Q: The target is an IS200/IS605 family transposase from an unclassified Ignavibacteriota bacterium, possibly just one domain of it.

Target sequence: MSWVRIWVHIVFSTKNREPLLKDNLRDYVFDHIRQTAKERNIYIKSIDGWEDHCHCLIRLNKDESLNTLVQQIKVESTTWMNKSNLIKGFEWEDDYLAVSVSESNLEKVIHYIDSQSEHHKFKSFDEEYKDFLEYFK

Starting binder, a 91-residue minibinder: MLAAADKLLELAAAAESEESLMVQFGVIVSDDIDELRERGSISDERIREIFLEYGRALHAILKENGVEFDDEGFREHIERSAERMRRRYRR

Predicted structure:
Amino acid sequence: MSWVRIWVHIVFSTKNREPLLKDNLRDYVFDHIRQTAKERNIYIKSIDGWEDHCHCLIRLNKDESLNTLVQQIKVESTTWMNKSNLIKGFEWEDDYLAVSVSESNLEKVIHYIDSQSEHHKFKSFDEEYKDFLEYFK
Amino acid sequence: MLAAADKLLELAAAAESEESLMVQFGVIVSDDIDELRERGSISDERIREIFLEYGRALHAILKENGVEFDDEGFREHIERSAERMRRRYRR
């Protein structure tokens, strides 16, 4: 049996970056994503975000493509939000960012994700996105 | 305090599913607790008490209007919502 451990930091936004994930509703959305991912054997180590985007730190299984995992999360959460009529016509953007995370950086990334609400009191998603791209160039 | 009964009456009239009702209920209570916390600290026990108070009010509205509801599921939602909020405040 192969021993594989791959950590991926995934970021995706609401369609057109609409600020739809308000305050306490955002918490319920991310809690739902965490619970349904567990049911599908998708291990989410950390999830948080802001009004217009979501950060996930996941462990990628050796037999599963990253894109399949991301699409499962997006489709399930979209279906739930529309079925429950929590946000009418909710969509995520098609695109996402994904970067591998070394074991030595794991705690730093966990802290970054868990601090999203403090972070975005002072910084927009556009600024975060640009910083993210510059950091990994 | 805001007229919590008015918010709960609107919720009961507008909810399209039990799932939507429970989530929107949790948001209403959590928003009011956030407002209280802006005025001063709020204990973990008080957070739970507020969820239960609002829960009893919503249950009474639903019962008066003849709406059947899963009491066990609703109580579990209240407990989970209160714990989620307590964890948020500890960060």
């Amino acid at each position: 049996m192969s021993w594989v451990r791959i950590w991926v930091h995934i970021v995706f936004s609401t369609k057109n970056r609409e600020p739809l994930l308000k305050d306490n509703l955002r918490d319920y959305v991310f809690d739902h994503i965490r619970q349904t991912a567990k049911e599908r054997n998708i291990y989410i180590k950390s999830i948080d975000g802001w009004e217009d985007h979501c950060h996930c730190l996941i462990r990628l299984n050796k037999d599963e493509s990253l894109n399949t995992l991301v699409q499962q999360i997006k489709v399930e959460s979209t279906t739930w939000m529309n079925k429950s009529n929590l946000i009418k016509g909710f969509e995520w953007e098609d695109d996402y960012l994904a970067v591998s995370v070394s074991e030595s950086n794991l705690e730093k990334v966990i802290h970054y994700i868990d601090s999203q609400s403090e972070h975005h009191k002072f910084k927009s998603f556009d600024e975060e996105y640009k910083d993210f791209l510059e950091y990994f160039k | 305090m805001l007229a919590a009964a008015d918010k709960l009456l609107e919720l009961a009239a507008a909810a399209e599913s039990e799932e939507s009702l429970m989530v929107q209920f949790g948001v209403i209570v959590s928003d009011d607790i956030d407002e209280l916390r802006e005025r001063g600290s709020i204990s973990d026990e008080r957070i739970r008490e507020i969820f239960l108070e609002y829960g009893r009010a919503l249950h009474a509205i639903l019962k008066e209007n003849g709406v059947e509801f899963d009491d066990e599921g609703f109580r579990e939602h209240i407990e989970r919502s209160a714990e989620r909020m307590r964890r948020r405040y500890r960060r």

What is the site like?

A: It is mostly helical. One stretch of the target presents N24, L25, D27, Y28, D31, R34 and Q35, and another presents W80, K83 and S84, followed by loop residues N85 and L86. D48, on a strand, and D114, on a helix, complete the site. The binder meets it mainly through its second and fourth helices.

The structures and outcomes are all computed, and no experiment backs them. Each mutant is compared with the parent sequence, the best design so far, and its mutations are kept only if it does better.

Q: What does D34->S do in the binder's second helix?

A: It gives a predicted loss. Serine still hydrogen bonds to target N24, as the aspartate does, while binder S30 gains a backbone bond to N24 and binder H77 slips off target Y28. The charged aspartate may be the better partner for the asparagine's amide, but the contacts leave the cause open.

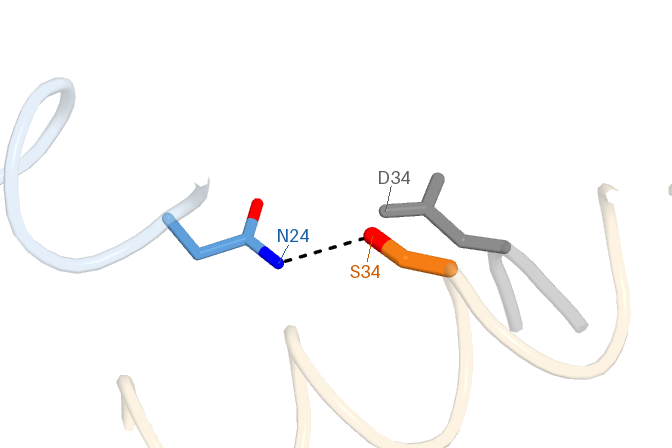
D34->S is shown beside target N24, with the old side chain gray, the new one orange and target residues blue. Only one of the repeated predictions is pictured each time, with dashes for its possible hydrogen bonds; some don't hold up in repeat predictions, and the text doesn't count them.

Q: What about E16->Q?

A: The modelled interface is essentially unchanged. This loop residue only grazes the target, at N85 as glutamate and at K83 as glutamine, so its charge seems to matter little. Binder R88 also moves away from the like-charged target R26, with no evident benefit.

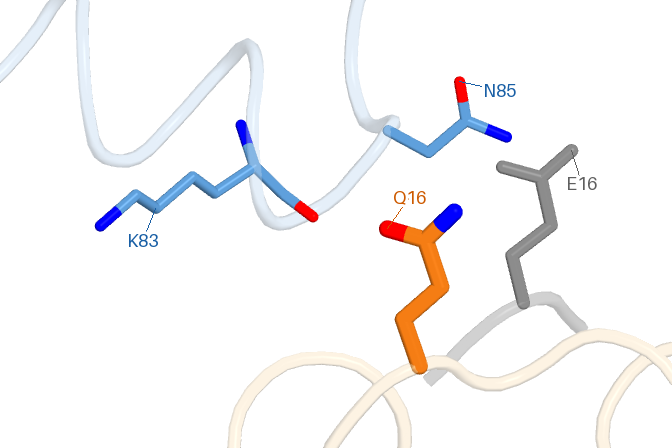
E16->Q is shown with target K83 and N85.

Q: And S30->A + D34->S + R88->K?

A: This mutant is predicted to bind more weakly. Binder A30 still rests against target N24 and adds a backbone hydrogen bond, and S34 keeps its bond to N24. In the fourth helix, K88 retains the salt bridge to target D27, avoids target R26 and bonds to N24. Nothing here explains the loss, though D34->S is unfavorable alone and could mask the other effects.

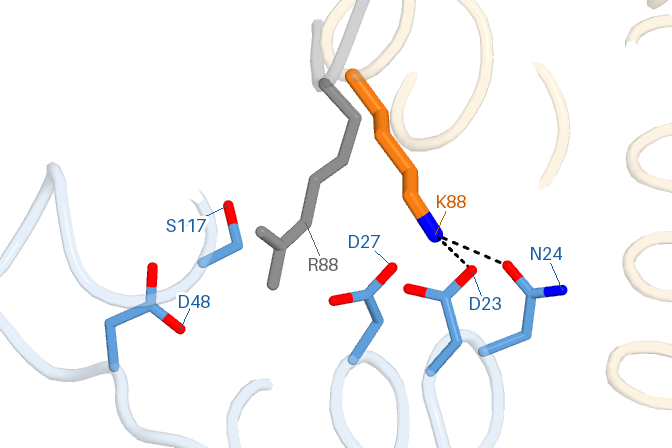
R88->K is shown with target D23, N24, D27, D48 and S117.

Q: How does H77->Q fare?

A: It brings a large predicted loss. The histidine, in the fourth helix, lies against target Y28, whereas the glutamine mutant has no reliable placement on the target. A ring may support this part of the fold or interface better than a flexible amide does.

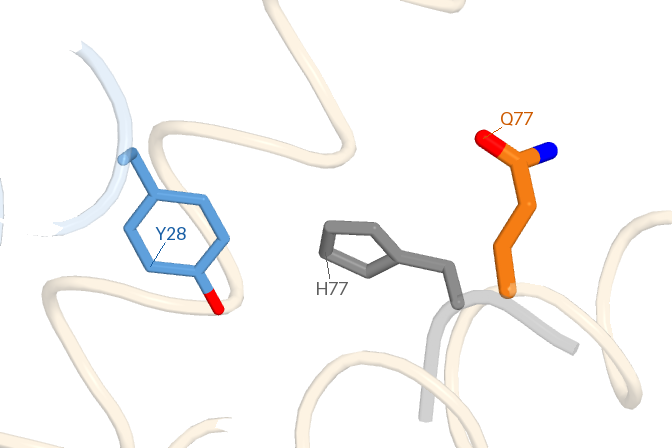
H77->Q is shown with target Y28.

Q: What happens with G26->A?

A: The modelled interface deteriorates. Binder G26, in the second helix, only brushes target Y28, and with alanine the binding arrangement becomes uncertain. Alanine usually suits a helix, so a plausible reading is that its methyl group lacks room near the tyrosine.

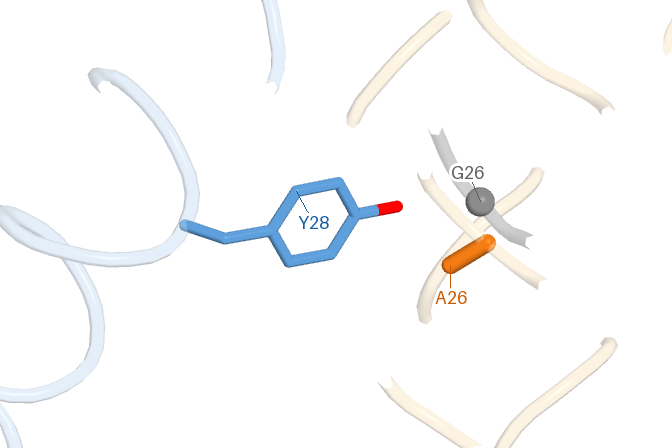
G26->A is shown with target Y28.

Q: What is the effect of R91->F?

A: It is predicted to destabilize the complex. The binder's C-terminal arginine forms a salt bridge with target D48, while phenylalanine merely skims target E118. An uncharged ring appears to be a poor substitute among these acidic side chains.

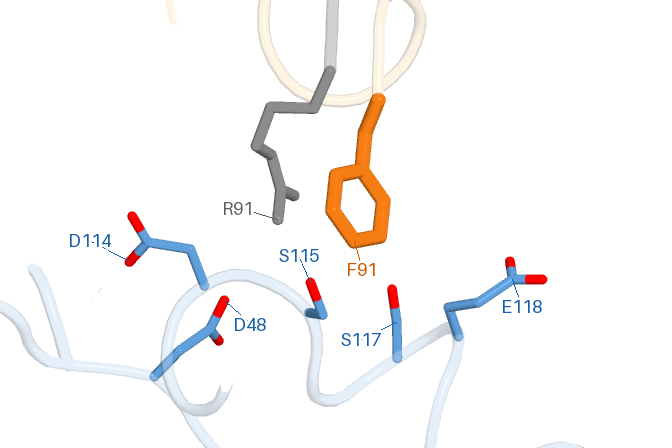
R91->F is shown with target D48, D114, S115, S117 and E118.

Q: What about E19->K + S20->N + Q24->E, all in the second helix?

A: Binding is predicted to be much weaker. In the parent sequence, E19 packs against and hydrogen bonds to target W80, S20 sits against target S84 and bonds to its backbone, and Q24 lightly touches target L86. The mutant cannot be placed with confidence. Lysine cannot accept a hydrogen bond from tryptophan, and asparagine may crowd S84, but the blame cannot be assigned to one mutation.

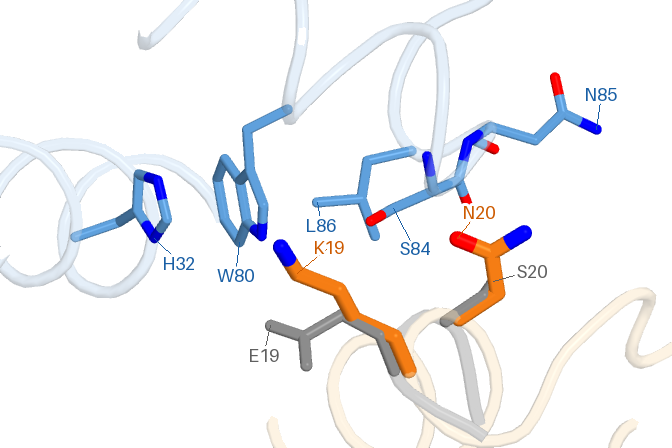
S20->N and E19->K are overlaid on the parent's pose, with target H32, W80, S84, N85 and L86.

Q: And E16->Y + Q24->E + V27->A?

A: The modelled interface deteriorates sharply. Binder E16 and Q24 make only glancing contacts, but V27 nestles against target L25 and Y28. Alanine would probably leave that hydrophobic patch underfilled. With no dependable structure for the mutant, the new tyrosine or the added charge at 24 could also be responsible.

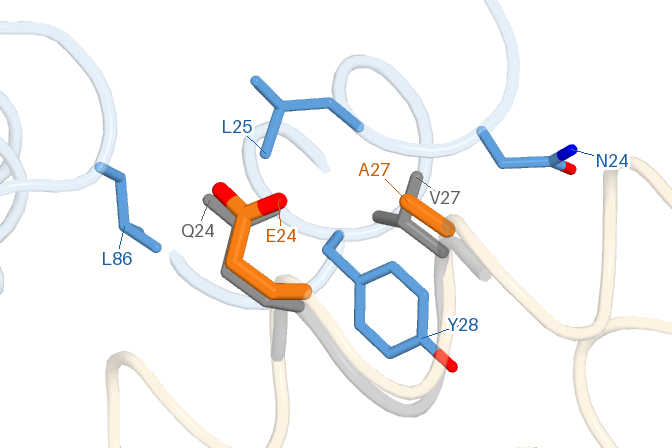
V27->A and Q24->E are overlaid on the parent's pose, with target N24, L25, Y28 and L86.

Q: What does S20->D do?

A: It causes a large predicted loss. The binder's serine fits against target S84 and hydrogen bonds to its backbone, while the aspartate mutant finds no convincing pose. A larger, negatively charged group next to backbone carbonyl oxygens is likely to be both crowded and repelled.

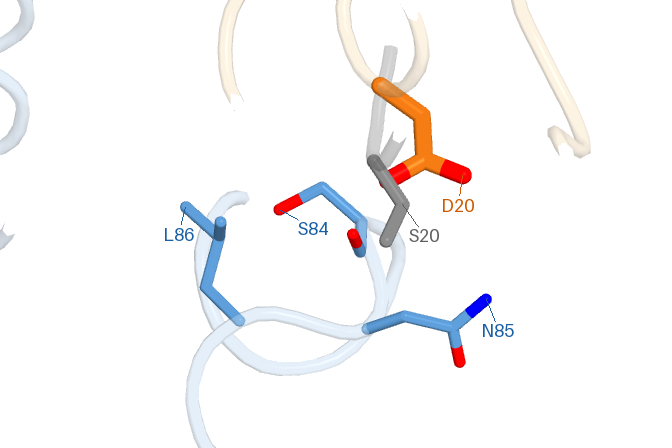
S20->D is shown with target S84, N85 and L86.

Q: How does V27->I + E79->D + R84->I fare?

A: This mutant is predicted to bind more tightly. Binder I27 keeps the valine's contacts with target L25 and Y28, using one more carbon. In the fourth helix, I84 gives up the arginine's salt bridge to target D27 but packs against target D27, Y28 and D31. Binder position 79 has no lasting target contact in either form.

Elsewhere, the backbone of binder G26 now hydrogen bonds to target Y28, while binder V23 and H77 stop packing against that ring, and binder E19 against target W80. Binder R87 comes near the like-charged target R34. A better hydrophobic fit around Y28 may outweigh these costs, though no mutation is isolated. All three enter the parent sequence.

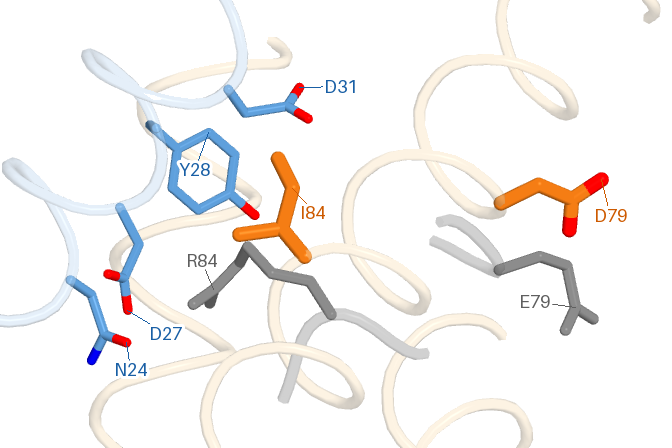
R84->I and E79->D are shown with target N24, D27, Y28 and D31.

Q: What happens with S20->D + Q24->E + F51->Y?

A: It is predicted to destabilize the complex severely. In the parent sequence, S20 bonds to the backbone of target S84, Q24 grazes target S84, N85 and L86, and F51, in the third helix, grazes target Y28. The mutant's placement is unreliable. S20->D was very damaging alone in the starting binder and may suffice here, so little can be concluded about the other two.

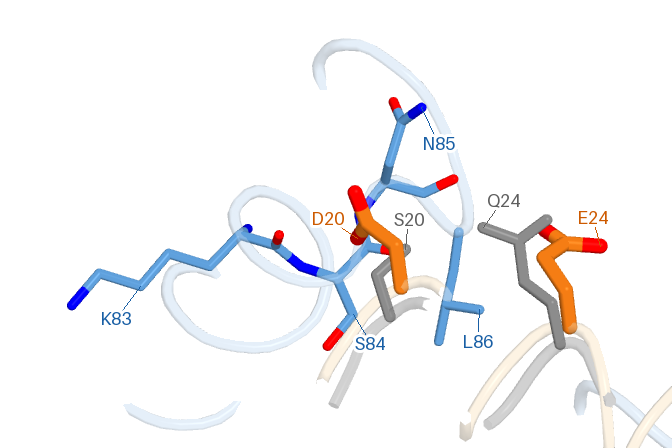
S20->D and Q24->E are overlaid on the parent's pose, with target K83, S84, N85 and L86.

Q: What about F51->H?

A: The result is a predicted loss. Histidine gives up the phenylalanine's faint contact with target Y28. New packing appears between binder E19 and target W80, binder V23 and target Y28, and binder I27 and target N24, yet does not compensate. Phenylalanine may help support the binding helices, a job a smaller, polar ring would do less well.

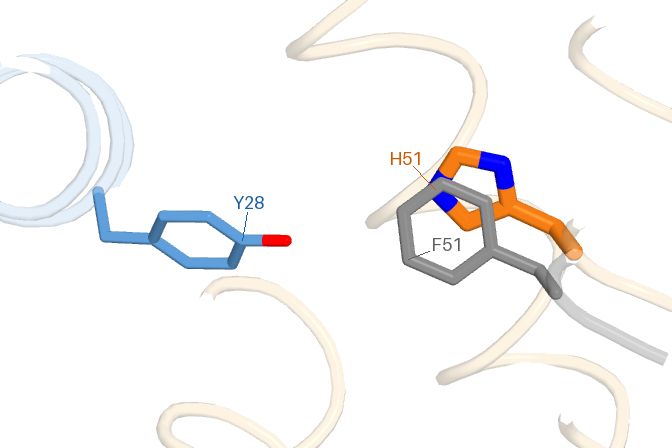
F51->H is shown with target Y28.

Q: What is the effect of R88->K by itself?

A: The modelled interface improves greatly. The binder's arginine forms a salt bridge with target D27 but also lies close to the positive target R26. Lysine still packs against D27, loses both the bridge and the like-charge approach, and hydrogen bonds to target N24. Binder S30 also gains a hydrogen bond to target Y28, and binder R80 settles against target D31.

The slimmer lysine seems to fit this polar corner better. Its earlier appearance in a losing mutant came with other mutations and a different parent sequence, which shows how a combination can mislead about its parts. K88 is carried forward.

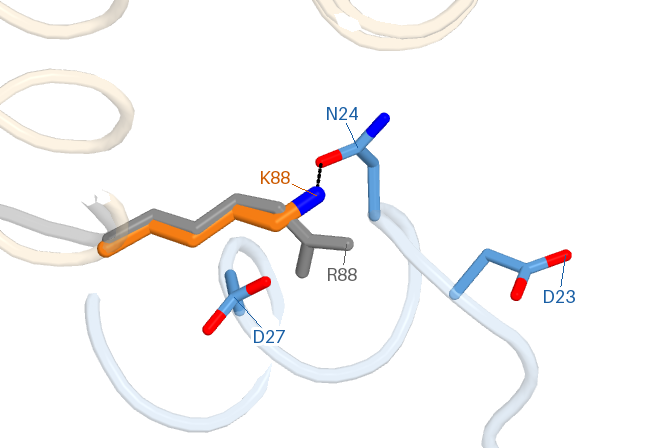
R88->K is shown with target D23, N24 and D27.

Q: And S81->H, in the fourth helix?

A: Weaker binding is predicted. Both the binder's serine and the histidine pack against target Y28 and hydrogen bond to it, so the contacts do not account for the difference. The bulkier ring may hold that bond in a less comfortable geometry.

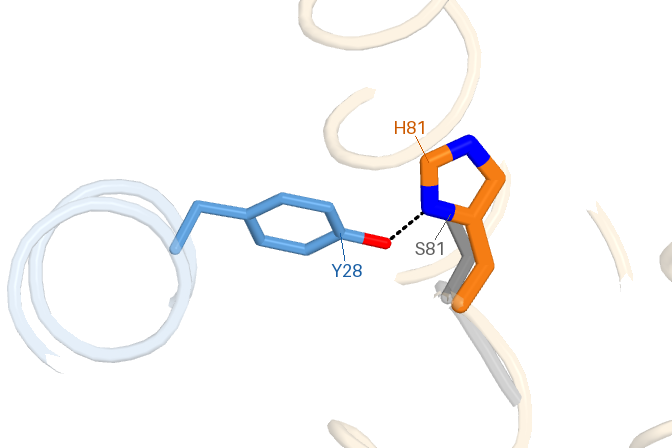
S81->H is shown with target Y28.

Q: How does I27->W + D31->N + R91->Y fare?

A: It suffers a large predicted loss. In the parent sequence, I27 packs against target L25 and Y28, the binder's D31 hydrogen bonds to target N24, and R91 forms salt bridges with target D27 and D48. No trustworthy pose emerges for the mutant. Tryptophan may overfill the hydrophobic patch, and tyrosine cannot form salt bridges, but the separate effects are unknown.

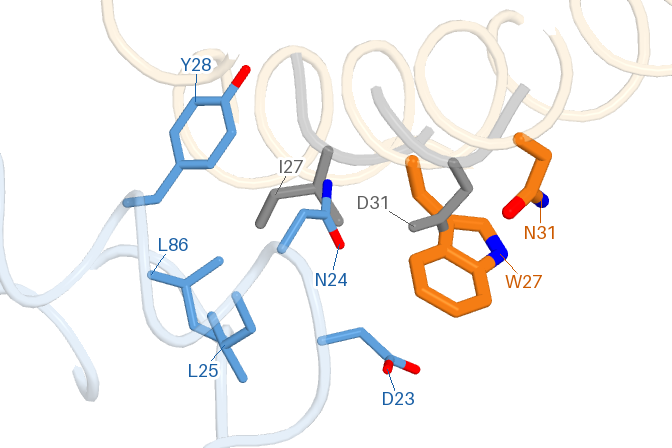
I27->W and D31->N are overlaid on the parent's pose, with target D23, N24, L25, Y28 and L86.

Q: What does D32->E + I61->F + S81->H do?

A: The modelled interface deteriorates. Binder positions 32 and 61, in the second and third helices, have no persistent target contact before or after. H81 keeps the serine's bond and packing with target Y28, while binder R80 leaves target D31. The outcome matches that of S81->H alone, with no sign of rescue by the other mutations.

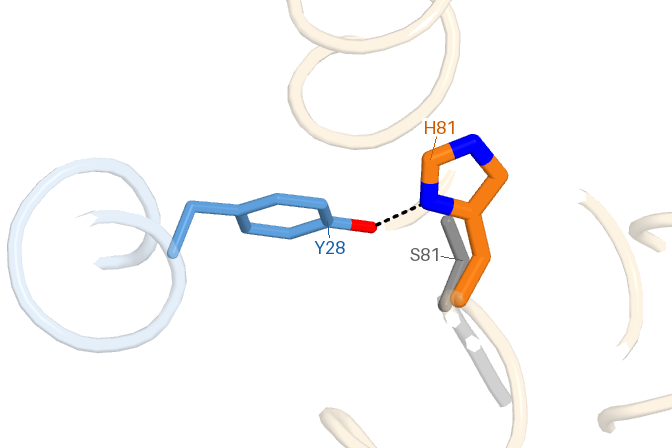
S81->H is shown with target Y28.

Q: What happens with S20->A + D34->S + S81->H?

A: This combination is predicted to destabilize the complex. Binder A20 stays against target S84 without the backbone hydrogen bond, S34 still bonds to target N24, and H81 packs against target Y28 but no longer bonds to it. Binder K88 gains a salt bridge to target D27, and binder R80 loses its packing with target D31. D34->S and S81->H each give a loss alone, so A20 need not be at fault.

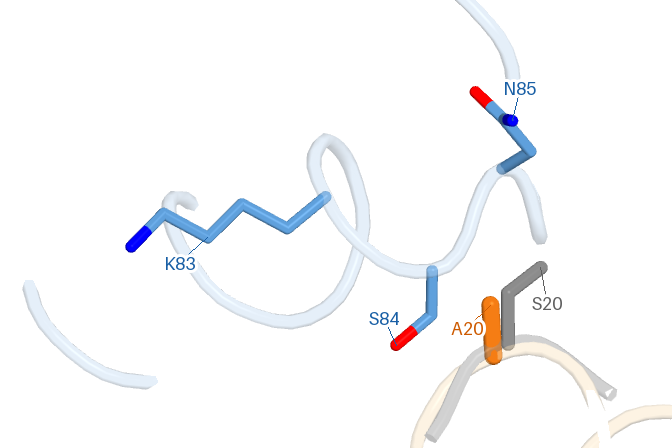
S20->A is shown with target K83, S84 and N85.

Q: What about S81->A?

A: It gives a predicted loss. Without the hydroxyl, the binder residue cannot hydrogen bond to target Y28 and hardly reaches it, and binder R80 again parts from target D31. Together with the histidine result, this suggests that the position needs both small size and a hydrogen-bonding group.

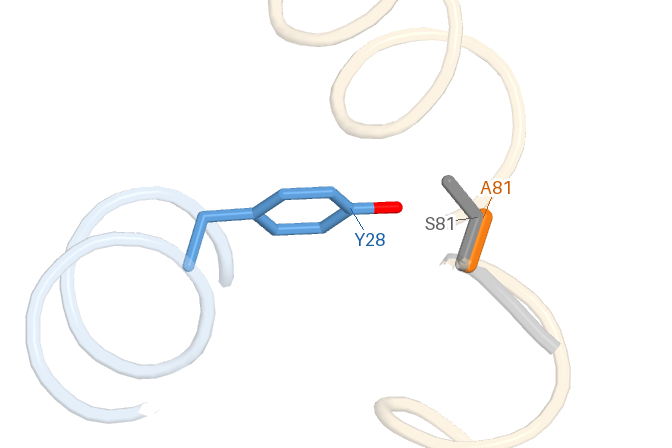
S81->A is shown with target Y28.

Q: And S20->A by itself?

A: Predicted binding stays about level. Alanine loses the bond to the backbone of target S84 but keeps the packing, and binder R87 gains a salt bridge to target D31. Since aspartate is so damaging here, being small and uncharged appears to matter more than the hydrogen bond. The parent sequence keeps serine.

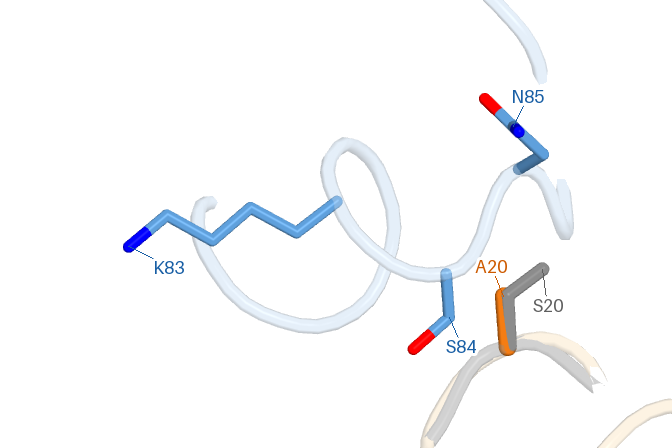
S20->A is shown with target K83, S84 and N85.

Q: Which design comes out best overall?

A: The one carrying V27->I + E79->D + R84->I + R88->K. It is predicted to bind much more tightly than the starting binder, and its interface is modelled with confidence.

Final sequence: MLAAADKLLELAAAAESEESLMVQFGIIVSDDIDELRERGSISDERIREIFLEYGRALHAILKENGVEFDDEGFREHIDRSAEIMRRKYRR

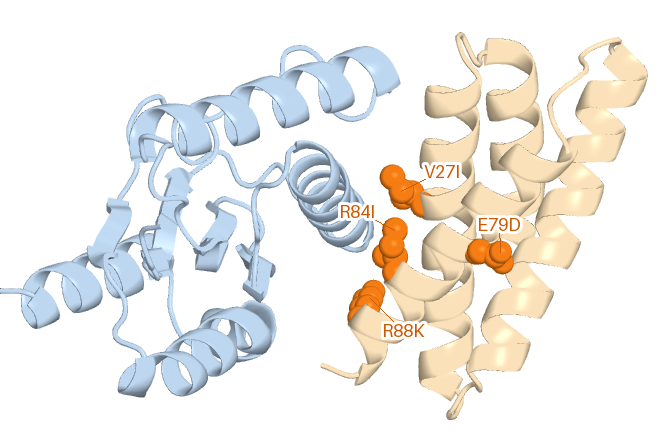
The whole final complex is shown with the target pale blue, the binder pale orange and the side chains that differ from the start as orange spheres.

Q: What does this target want from a binder?

A: The predictions favor a close fit around target Y28: glycine at binder 26, serine at 81, and mid-sized hydrophobic side chains at 27 and 84, although those isoleucines were only assessed together. Binder H77 and F51 are worth keeping, even though neither packs firmly against the target in the final model.

Around target N24, they favor a hydrogen-bond network from binder S30, D31, D34 and K88, with aspartate preferred to serine at 34 and lysine to arginine at 88. Binder R91 supplies positive charge for target D27 and D48, and binder R80 does so for target D31. At the other end, binder E19 bonds to target W80, V23 covers target W80 and L86, and position 20 needs a small neutral residue against target S84.

The predictions argue against aspartate at binder 20, alanine at 26, glutamine at 77, histidine at 51, histidine or alanine at 81, and an aromatic ring at 91. Glutamate at 24 and alanine or tryptophan at 27 also call for caution, though they appear only in combinations with large predicted losses.